# Substitutions in a minibinder against Exosporium protein C

An isoleucine in a loop of Exosporium protein C, from Bacillales, meets five side chains of an 87-residue minibinder. It belongs to a largely hydrophobic site that also offers backbone groups for hydrogen bonding. All structures and outcomes here come from computational prediction, not from measurement.

Target sequence: MTKLVDARTSQNASFVNSIFEPVLIFDEETVGQVGLAVGTAGPNLRVQLSGTVTVQLPLAPVLTTITIRVVRGTVETDQLVFSTSQTLDLAITGPQSISFVGSDFNPPIPGSGPLAYTAFISASAIGTARVGPESFNAVAFSD

Starting binder: NNDDDGDDDDEQELRRFIQQAKYLLKYLKNTDPSEISERDAVMIVVIIKQLAQIARRSGNGKFNRLMRRLRRAARRFFARRARERAQ

Modelled complex:
């Protein structure tokens, strides 16, 4: 029997152009972080991860690839669970949204505290900006 | 993996940044400064600062000379923008 264990959401921006956050080339930027309470989990714990990040190409646009990495944990060096990359369409002068869905099957249950997930963004070109909407969610199920 | 693939990626990345600097230089020379938004003006400054940092770290003489040209073009661009907004 599948049961809901926990669901958490993180939403930095609800609407297009509601934020303006340059993506800096030297670091990954956090775009979402959630912590799941999994103390009631049965067997076969599985986590569905989802989100949306909306970006705008730099001025004098160049070929730009956006990478989203989701880790189990809170920092960039924690266990990578899911990653995706998308090359932006140079013909689009306005915002471009990237939505993703990933999974973490049978993660180790932490001895204390929440089962944390963090989403990071990076860009291959300087001057890319996050402009919204922007969200990151996790839902945990078990038997 | 920290083998030859890493070195190829760094060289390709540097070429992309040089091309970005060249595109921005052309943009600044060919764009009316009164027609850009405040967000665009902020982003031009951000791009130039980051490109200058990469150029300094690279030690590449041609890239550093390109960055000096780009900074001069940006100074003229923003000076003209400031004069036009004061009227």
């Amino acid at each position: 029997m599948t049961k809901l264990v926990d669901a958490r959401t993180s939403q930095n921006a609800s609407f297009v152009n509601s934020i303006f956050e340059p993506v800096l080339i030297f670091d990954e930027e956090t775009v979402g972080q959630v912590g799941l309470a999994v103390g009631t989990a049965g067997p076969n714990l599985r986590v569905q991860l989802s989100g949306t990040v909306t970006v705008q190409l730099p001025l004098a646009p160049v070929l730009t690839t956006i990478t989203i990495r989701v880790v189990r944990g809170t920092v960039e060096t924690d266990q990578l669970v899911f990653s995706t990359s998308q090359t932006l369409d140079l013909a689009i002068t306005g915002p471009q949204s990237i939505s993703f869905v990933g999974s973490d099957f049978n993660p180790p249950i932490p001895g204390s505290g929440p089962l944390a997930y963090t989403a990071f963004i990076s860009a291959s070109a300087i001057g890319t900006a996050r402009v919204g909407p922007e969200s990151f969610n996790a839902v945990a199920f078990s038997d | 993996n920290n083998d030859d693939d890493g070195d190829d990626d760094d060289e390709q990345e540097l070429r992309r940044f040089i091309q970005q600097a060249k595109y921005l230089l052309k943009y600044l020379k060919n764009t009316d400064p009164s027609e850009i938004s405040e967000r665009d003006a902020v982003m031009i400054v951000v791009i130039i600062k980051q490109l200058a940092q990469i150029a300094r770290r690279s030690g590449n003489g041609k890239f550093n000379r390109l960055m000096r040209r780009l900074r001069r073009a940006a100074r003229r661009f923003f000076a003209r923008r400031a004069r036009e907004r004061a009227q």

The isoleucine is the target's Ile126, and the binder's Phe17, Gln20, Ile47, Gln50 and Leu51 gather around it. From here on, target residues are labelled as such, and all others are the binder's. Each candidate is built on and compared with the template, the best design so far.

## Q20D/Y27F/R57K

Q20D/Y27F/R57K is far inferior by the score, and the model cannot place it reliably. In the template, Gln20 packs against target Val62 and Ile126 and hydrogen-bonds to the latter's backbone, Tyr27 rests on target Ala60, and Arg57 grazes target Phe26. Aspartate is shorter than glutamine and lacks its donor group, but no single substitution can be blamed.

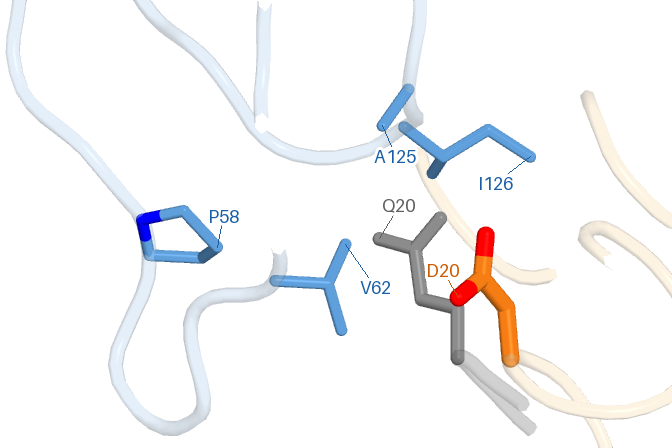
Q20D near target Val62 and Ile126, with the old side chain gray, the new one orange and target residues blue. In every panel, a dashed line is a polar contact in that particular model; a bond that most other predictions lack is treated as absent in the text.

## Q20S/R39E/D40E

With Q20S/R39E/D40E, the candidate is far inferior and its binding mode uncertain. Besides shortening Gln20, it lengthens Asp40, which touches target Leu59, and replaces Arg39, which lies on target Phe20 and bonds to the backbone of target Asn17. Glutamate cannot donate hydrogen bonds as arginine does, which may contribute.

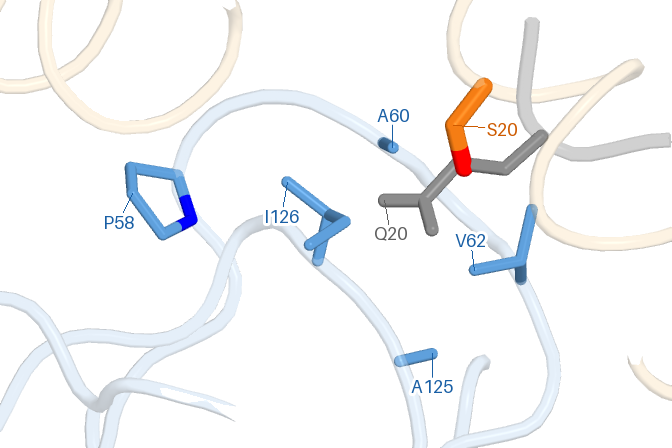
Q20S beside target Pro58, Val62 and Ile126.

## Y23H/M43F/Q53S

The score rates Y23H/M43F/Q53S far inferior, and no dependable pose emerges. Tyr23 and Gln53 originally touch target Val62 and Phe26 respectively, while Met43 fits among target Phe20, Pro22, Gly127 and Ala129. A rigid ring may suit that space less well than flexible methionine.

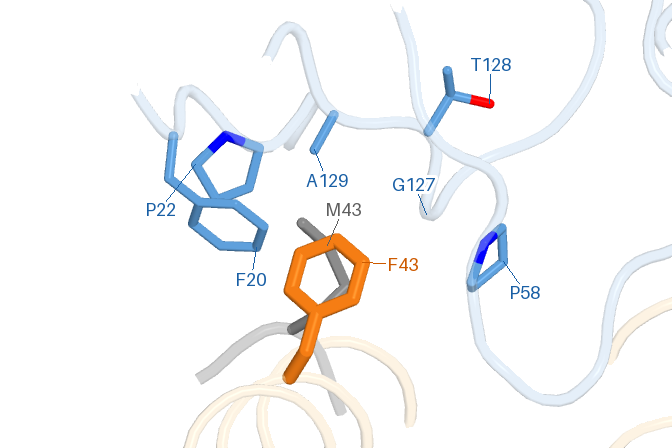
M43F among target Phe20, Pro22, Gly127 and Ala129.

## Q20K/R39S/Q53V

Q20K/R39S/Q53V proves far inferior, with no trustworthy placement. The substitutions replace both side chains that hydrogen-bond to the target's backbone, plus a contact with target Phe26. Serine is probably too short to stand in for Arg39.

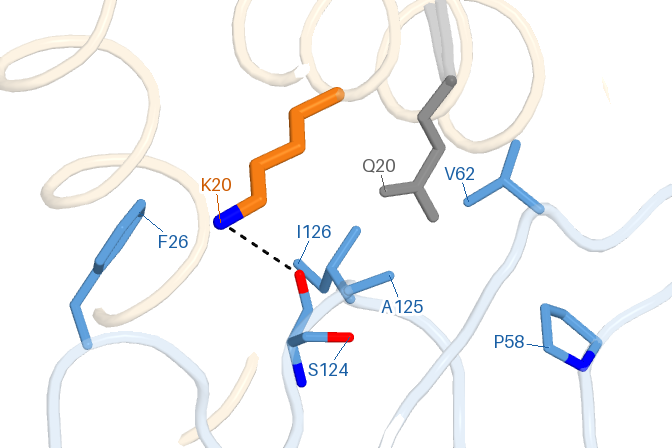
Q20K near target Val62, Ala125 and Ile126.

## L51Y

On its own, L51Y is far inferior by the score. Leu51 packs against target Ile126, whereas the tyrosine version has no settled pose. The larger, more polar ring seems hard to accommodate in this template.

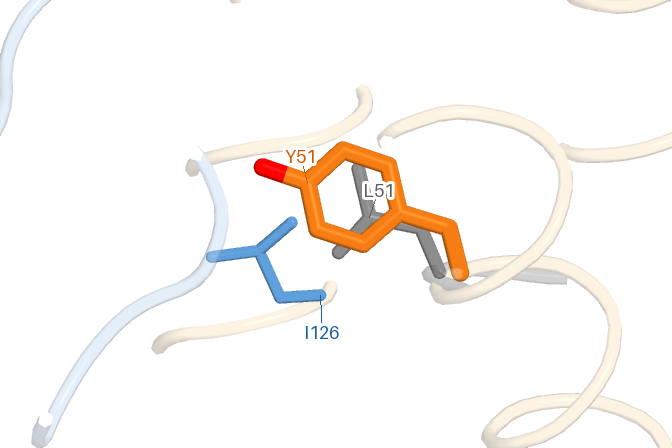
L51Y next to target Ile126.

## Q20D/Y23V/S34A

Combining Q20D/Y23V/S34A gives an inferior candidate whose position is unresolved. Ser34 is a loop residue without a steady target contact. The other two substitutions shorten side chains that cover target Val62, possibly thinning the first helix's packing.

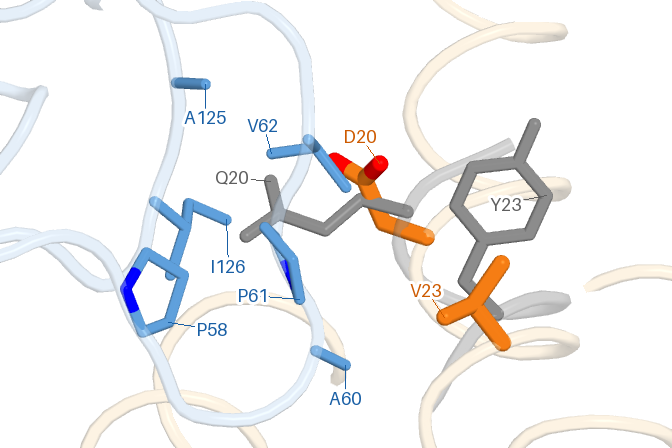
Q20D and Y23V near target Ala60, Val62 and Ile126.

## R16Q/L24Q/D32K

R16Q/L24Q/D32K is far superior by the score and becomes the template. Of the old residues, only Leu24 even brushes the target, at its Ala60, and none of the new ones makes a steady contact. Elsewhere, Ile47 gains target Pro58, Gln20 stops packing on target Ile126 while keeping its hydrogen bond, and Ile44 leaves target Leu59. These small shifts do not explain so large a gain.

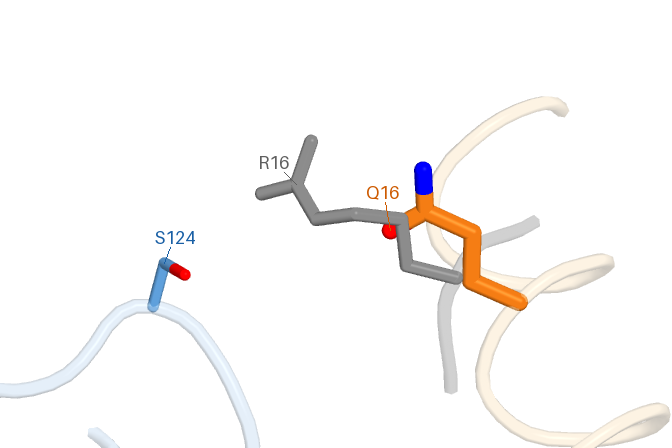
R16Q with target Ser124.

## Q20D/R39Q/M43I

Against the new template, Q20D/R39Q/M43I is far inferior and cannot be positioned with confidence. Arg39 in this template bonds to the backbones of both target Asn17 and Ile19. Glutamine has less reach, and branched isoleucine may not follow methionine's path between target Phe20 and Gly127, though the accompanying Q20D also clouds the cause.

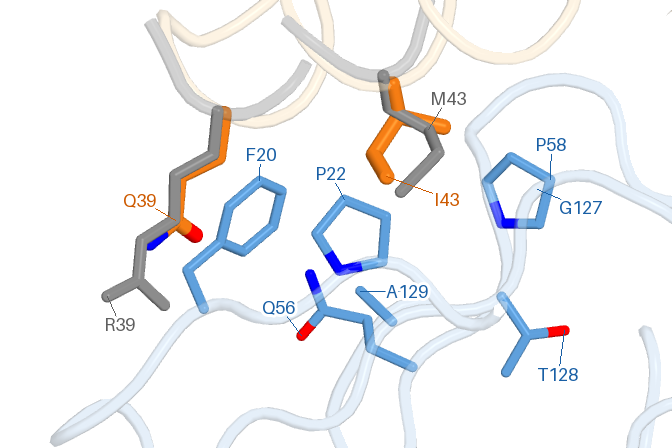
M43I and R39Q near target Phe20, Pro22 and Ala129.

## L51Y

This time L51Y is superior by the score, and it is carried forward. Tyrosine packs against target Ile126 as leucine did. Gln24 gains a hydrogen bond to the backbone of target Ala60, while Phe17's packing and Gln20's hydrogen bond to target Ile126 disappear. The first helix may be settling differently, helped by a glutamine that was absent when L51Y was first tried. A substitution's value can depend on its background.

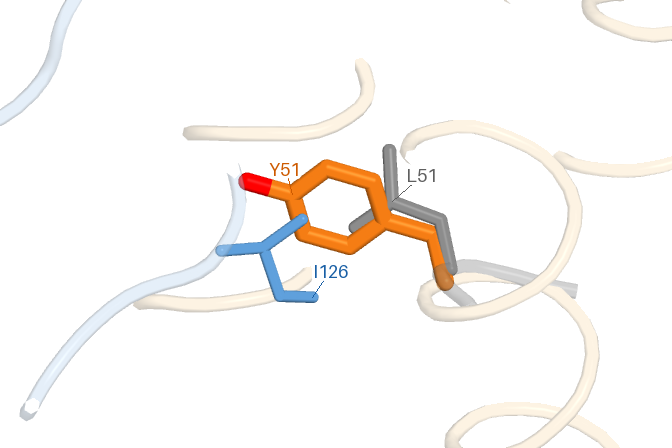
L51Y alongside target Ile126.

## Q24E/R39F/Q50M

By the score, Q24E/R39F/Q50M is far inferior, and its pose is unreliable. All three original side chains bond to the target's backbone: Gln24 at Ala60, Arg39 at Asn17 and Ile19, and Gln50 at Ile25. Phenylalanine and methionine are poor hydrogen-bond partners, so the binder plausibly loses anchors at several points.

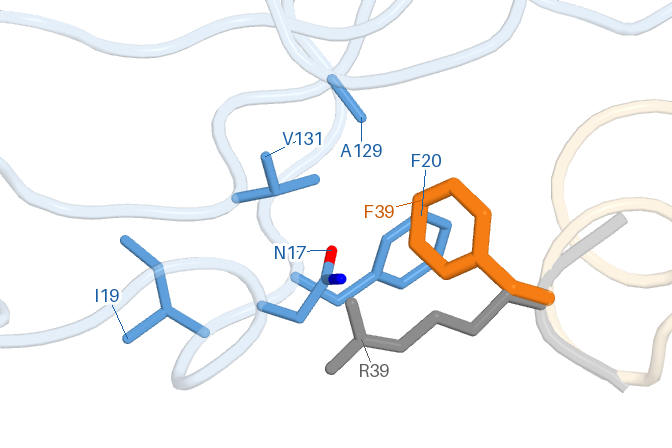
R39F, laid onto the template's pose, near target Asn17, Ile19 and Phe20.

## Q24T/V46Y/Y51Q

Q24T/V46Y/Y51Q also ranks far inferior. Thr24 loses the bond to target Ala60. Tyr46 keeps valine's contact with target Pro22 and adds target Ile126, which Gln51 still touches and with which Phe17 and Gln20 recover their contacts. However, Tyr23 leaves target Ala60, and Gln50 loses target Leu24 and its bond to target Ile25. Crowding around the central isoleucine may come at the expense of both flanks.

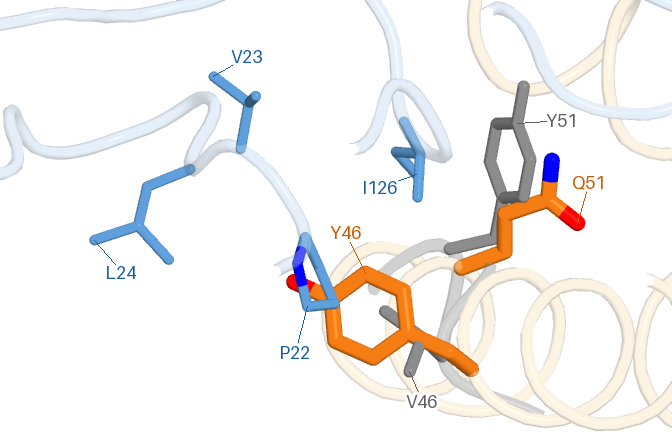
V46Y and Y51Q near target Pro22, Leu24 and Ile126.

## Q19A/Q20D/Y27F

The score finds Q19A/Q20D/Y27F superior, making it the template. Position 19 has no steady contact before or after, Asp20 keeps target Val62, and Phe27 covers target Leu59 and Ala60 as tyrosine did. The contacts therefore leave the gain unexplained. Alanine favors helices, and Gln20 had already lost its hydrogen bond, which may be why aspartate is now tolerated.

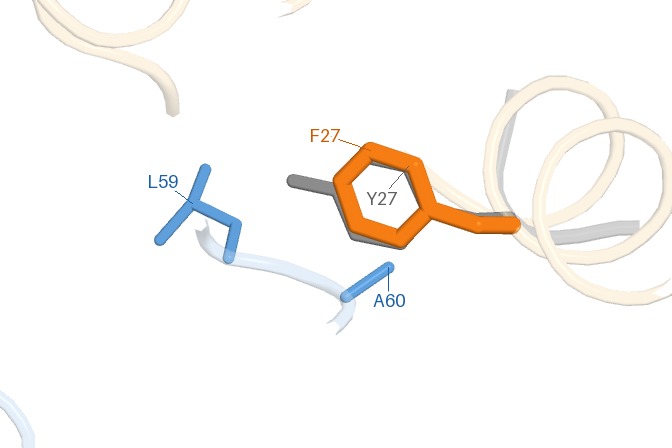
Y27F against target Leu59 and Ala60.

## Y23F/F27N/R57M

Y23F/F27N/R57M scores about level with the template and is not kept. Phe23 retains target Ala60 and Val62, suggesting that the ring matters more than the hydroxyl. Asn27 keeps target Ala60 but gives up target Leu59, and Met57 loses arginine's contact with target Phe26, at no evident net cost.

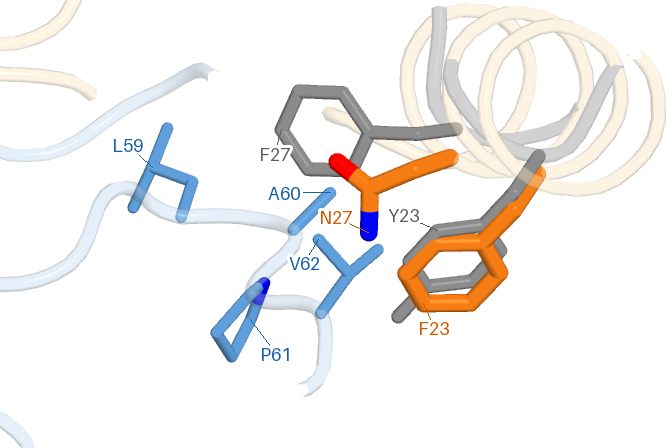
Y23F and F27N along target Leu59, Ala60 and Val62.

## Q50E/R57K/G61K

Q50E/R57K/G61K is neither superior nor inferior, so the template stands. Glu50 preserves the packing on target Leu24 and Ile126 and the backbone bond to target Ile25, consistent with its oxygen accepting that bond. Positions 57 and 53 lose target Phe26 while Phe17 gains it. Position 61, in the third helix, has no steady contact either way.

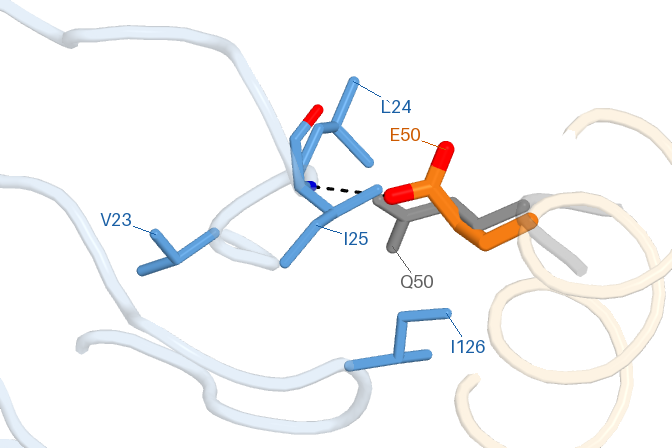
Q50E beside target Leu24, Ile25 and Ile126.

## L66I

L66I leaves the score essentially unchanged and is set aside. Neither isomer steadily touches the target from this third-helix position. Arg57 slips off target Phe26, another sign that this contact is dispensable.

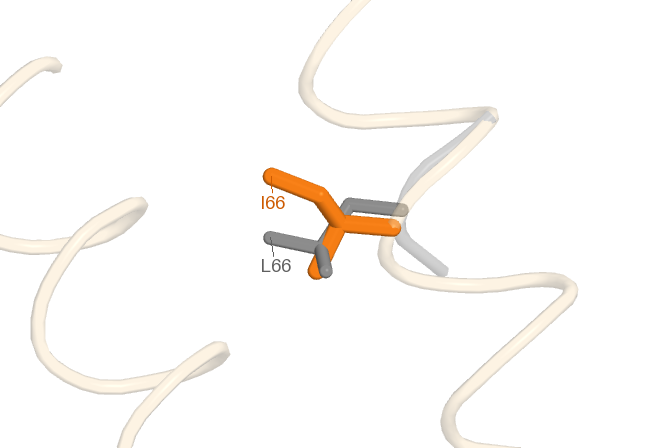
L66I, with no target residue close enough to draw.

## Q50E/I54A/R57K

For Q50E/I54A/R57K the score is comparable, and the template is retained. Glu50 again reproduces glutamine's contacts, and both Ala54 and Lys57 still touch target Phe26. This edge of the site apparently does not demand a large hydrophobic side chain at 54.

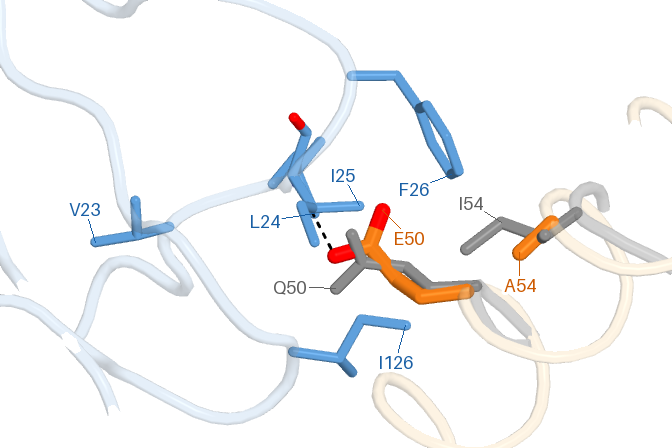
Q50E and I54A near target Ile25, Phe26 and Ile126.

## I44F

The single substitution I44F is inferior by the score. Ile44 has no steady target contact in the template, and phenylalanine only skims target Leu59 and Ala60. Arg39 adds a hydrogen bond to target Asn17, but Tyr23 loses target Val62. The ring may nudge the first helix aside while adding little packing itself.

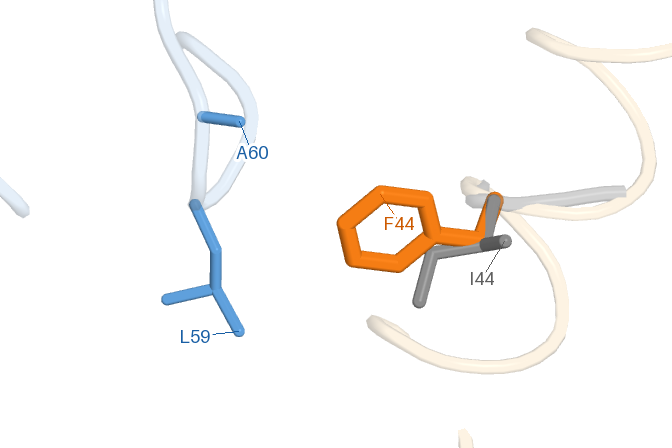
I44F near target Leu59 and Ala60.

## Q24E/F27Y/D40W

Q24E/F27Y/D40W comes out far inferior. Trp40 trades aspartate's contact with target Leu59 for a spread across target Phe20, Gln56, Leu57, Pro58 and Ala129, and Tyr27 keeps its packing while bonding to the backbone of target Leu59. Yet Glu24 loses the bond to target Ala60, Tyr23 leaves target Val62, Val42 leaves target Phe20, and Arg39 loses its bond to target Ile19. The new contacts seem to displace more useful ones.

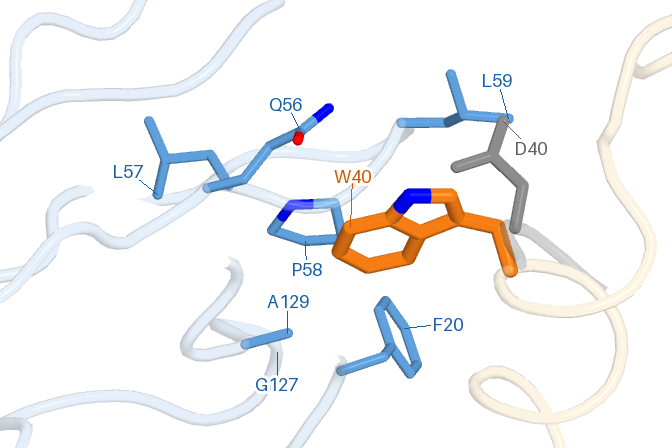
D40W among target Phe20, Gln56, Pro58 and Ala129.

## The resulting design

The best design carries R16Q/Q19A/Q20D/L24Q/Y27F/D32K/L51Y. It is far superior to the start by the score, and its interface is predicted with confidence.

Final binder: NNDDDGDDDDEQELRQFIADAKYQLKFLKNTKPSEISERDAVMIVVIIKQYAQIARRSGNGKFNRLMRRLRRAARRFFARRARERAQ

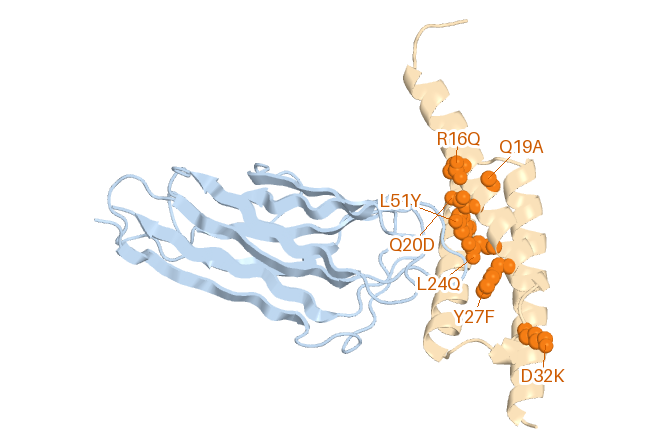
The final complex, with the target pale blue, the binder pale orange and substituted side chains as orange spheres.

## What this target wants from a binder

The predictions favor a second helix that lays hydrophobic side chains across the target's loops. Flexible Met43 meets target Phe20, Pro22 and Gly127, flanked by compact Val42 and Val46, while Ile47 and Tyr51 cover target Ile126. Tyrosine at 51 is favored only with R16Q/L24Q/D32K in place. On the first helix, rings at 23 and 27 cover target Leu59, Ala60 and Val62, although a candidate with asparagine at 27 holds level.

Polar side chains that reach the target's backbone appear to secure this packing: arginine at 39, glutamine at 24, and glutamine or glutamate at 50. Every candidate that replaces Arg39, Met43 or Gln24 is far inferior, though always with other substitutions present.

The predictions disfavor phenylalanine at 44 and, less certainly, large rings at 40 and 46, where added contacts accompany losses elsewhere. Positions 54 and 57, beside target Phe26, leave more freedom.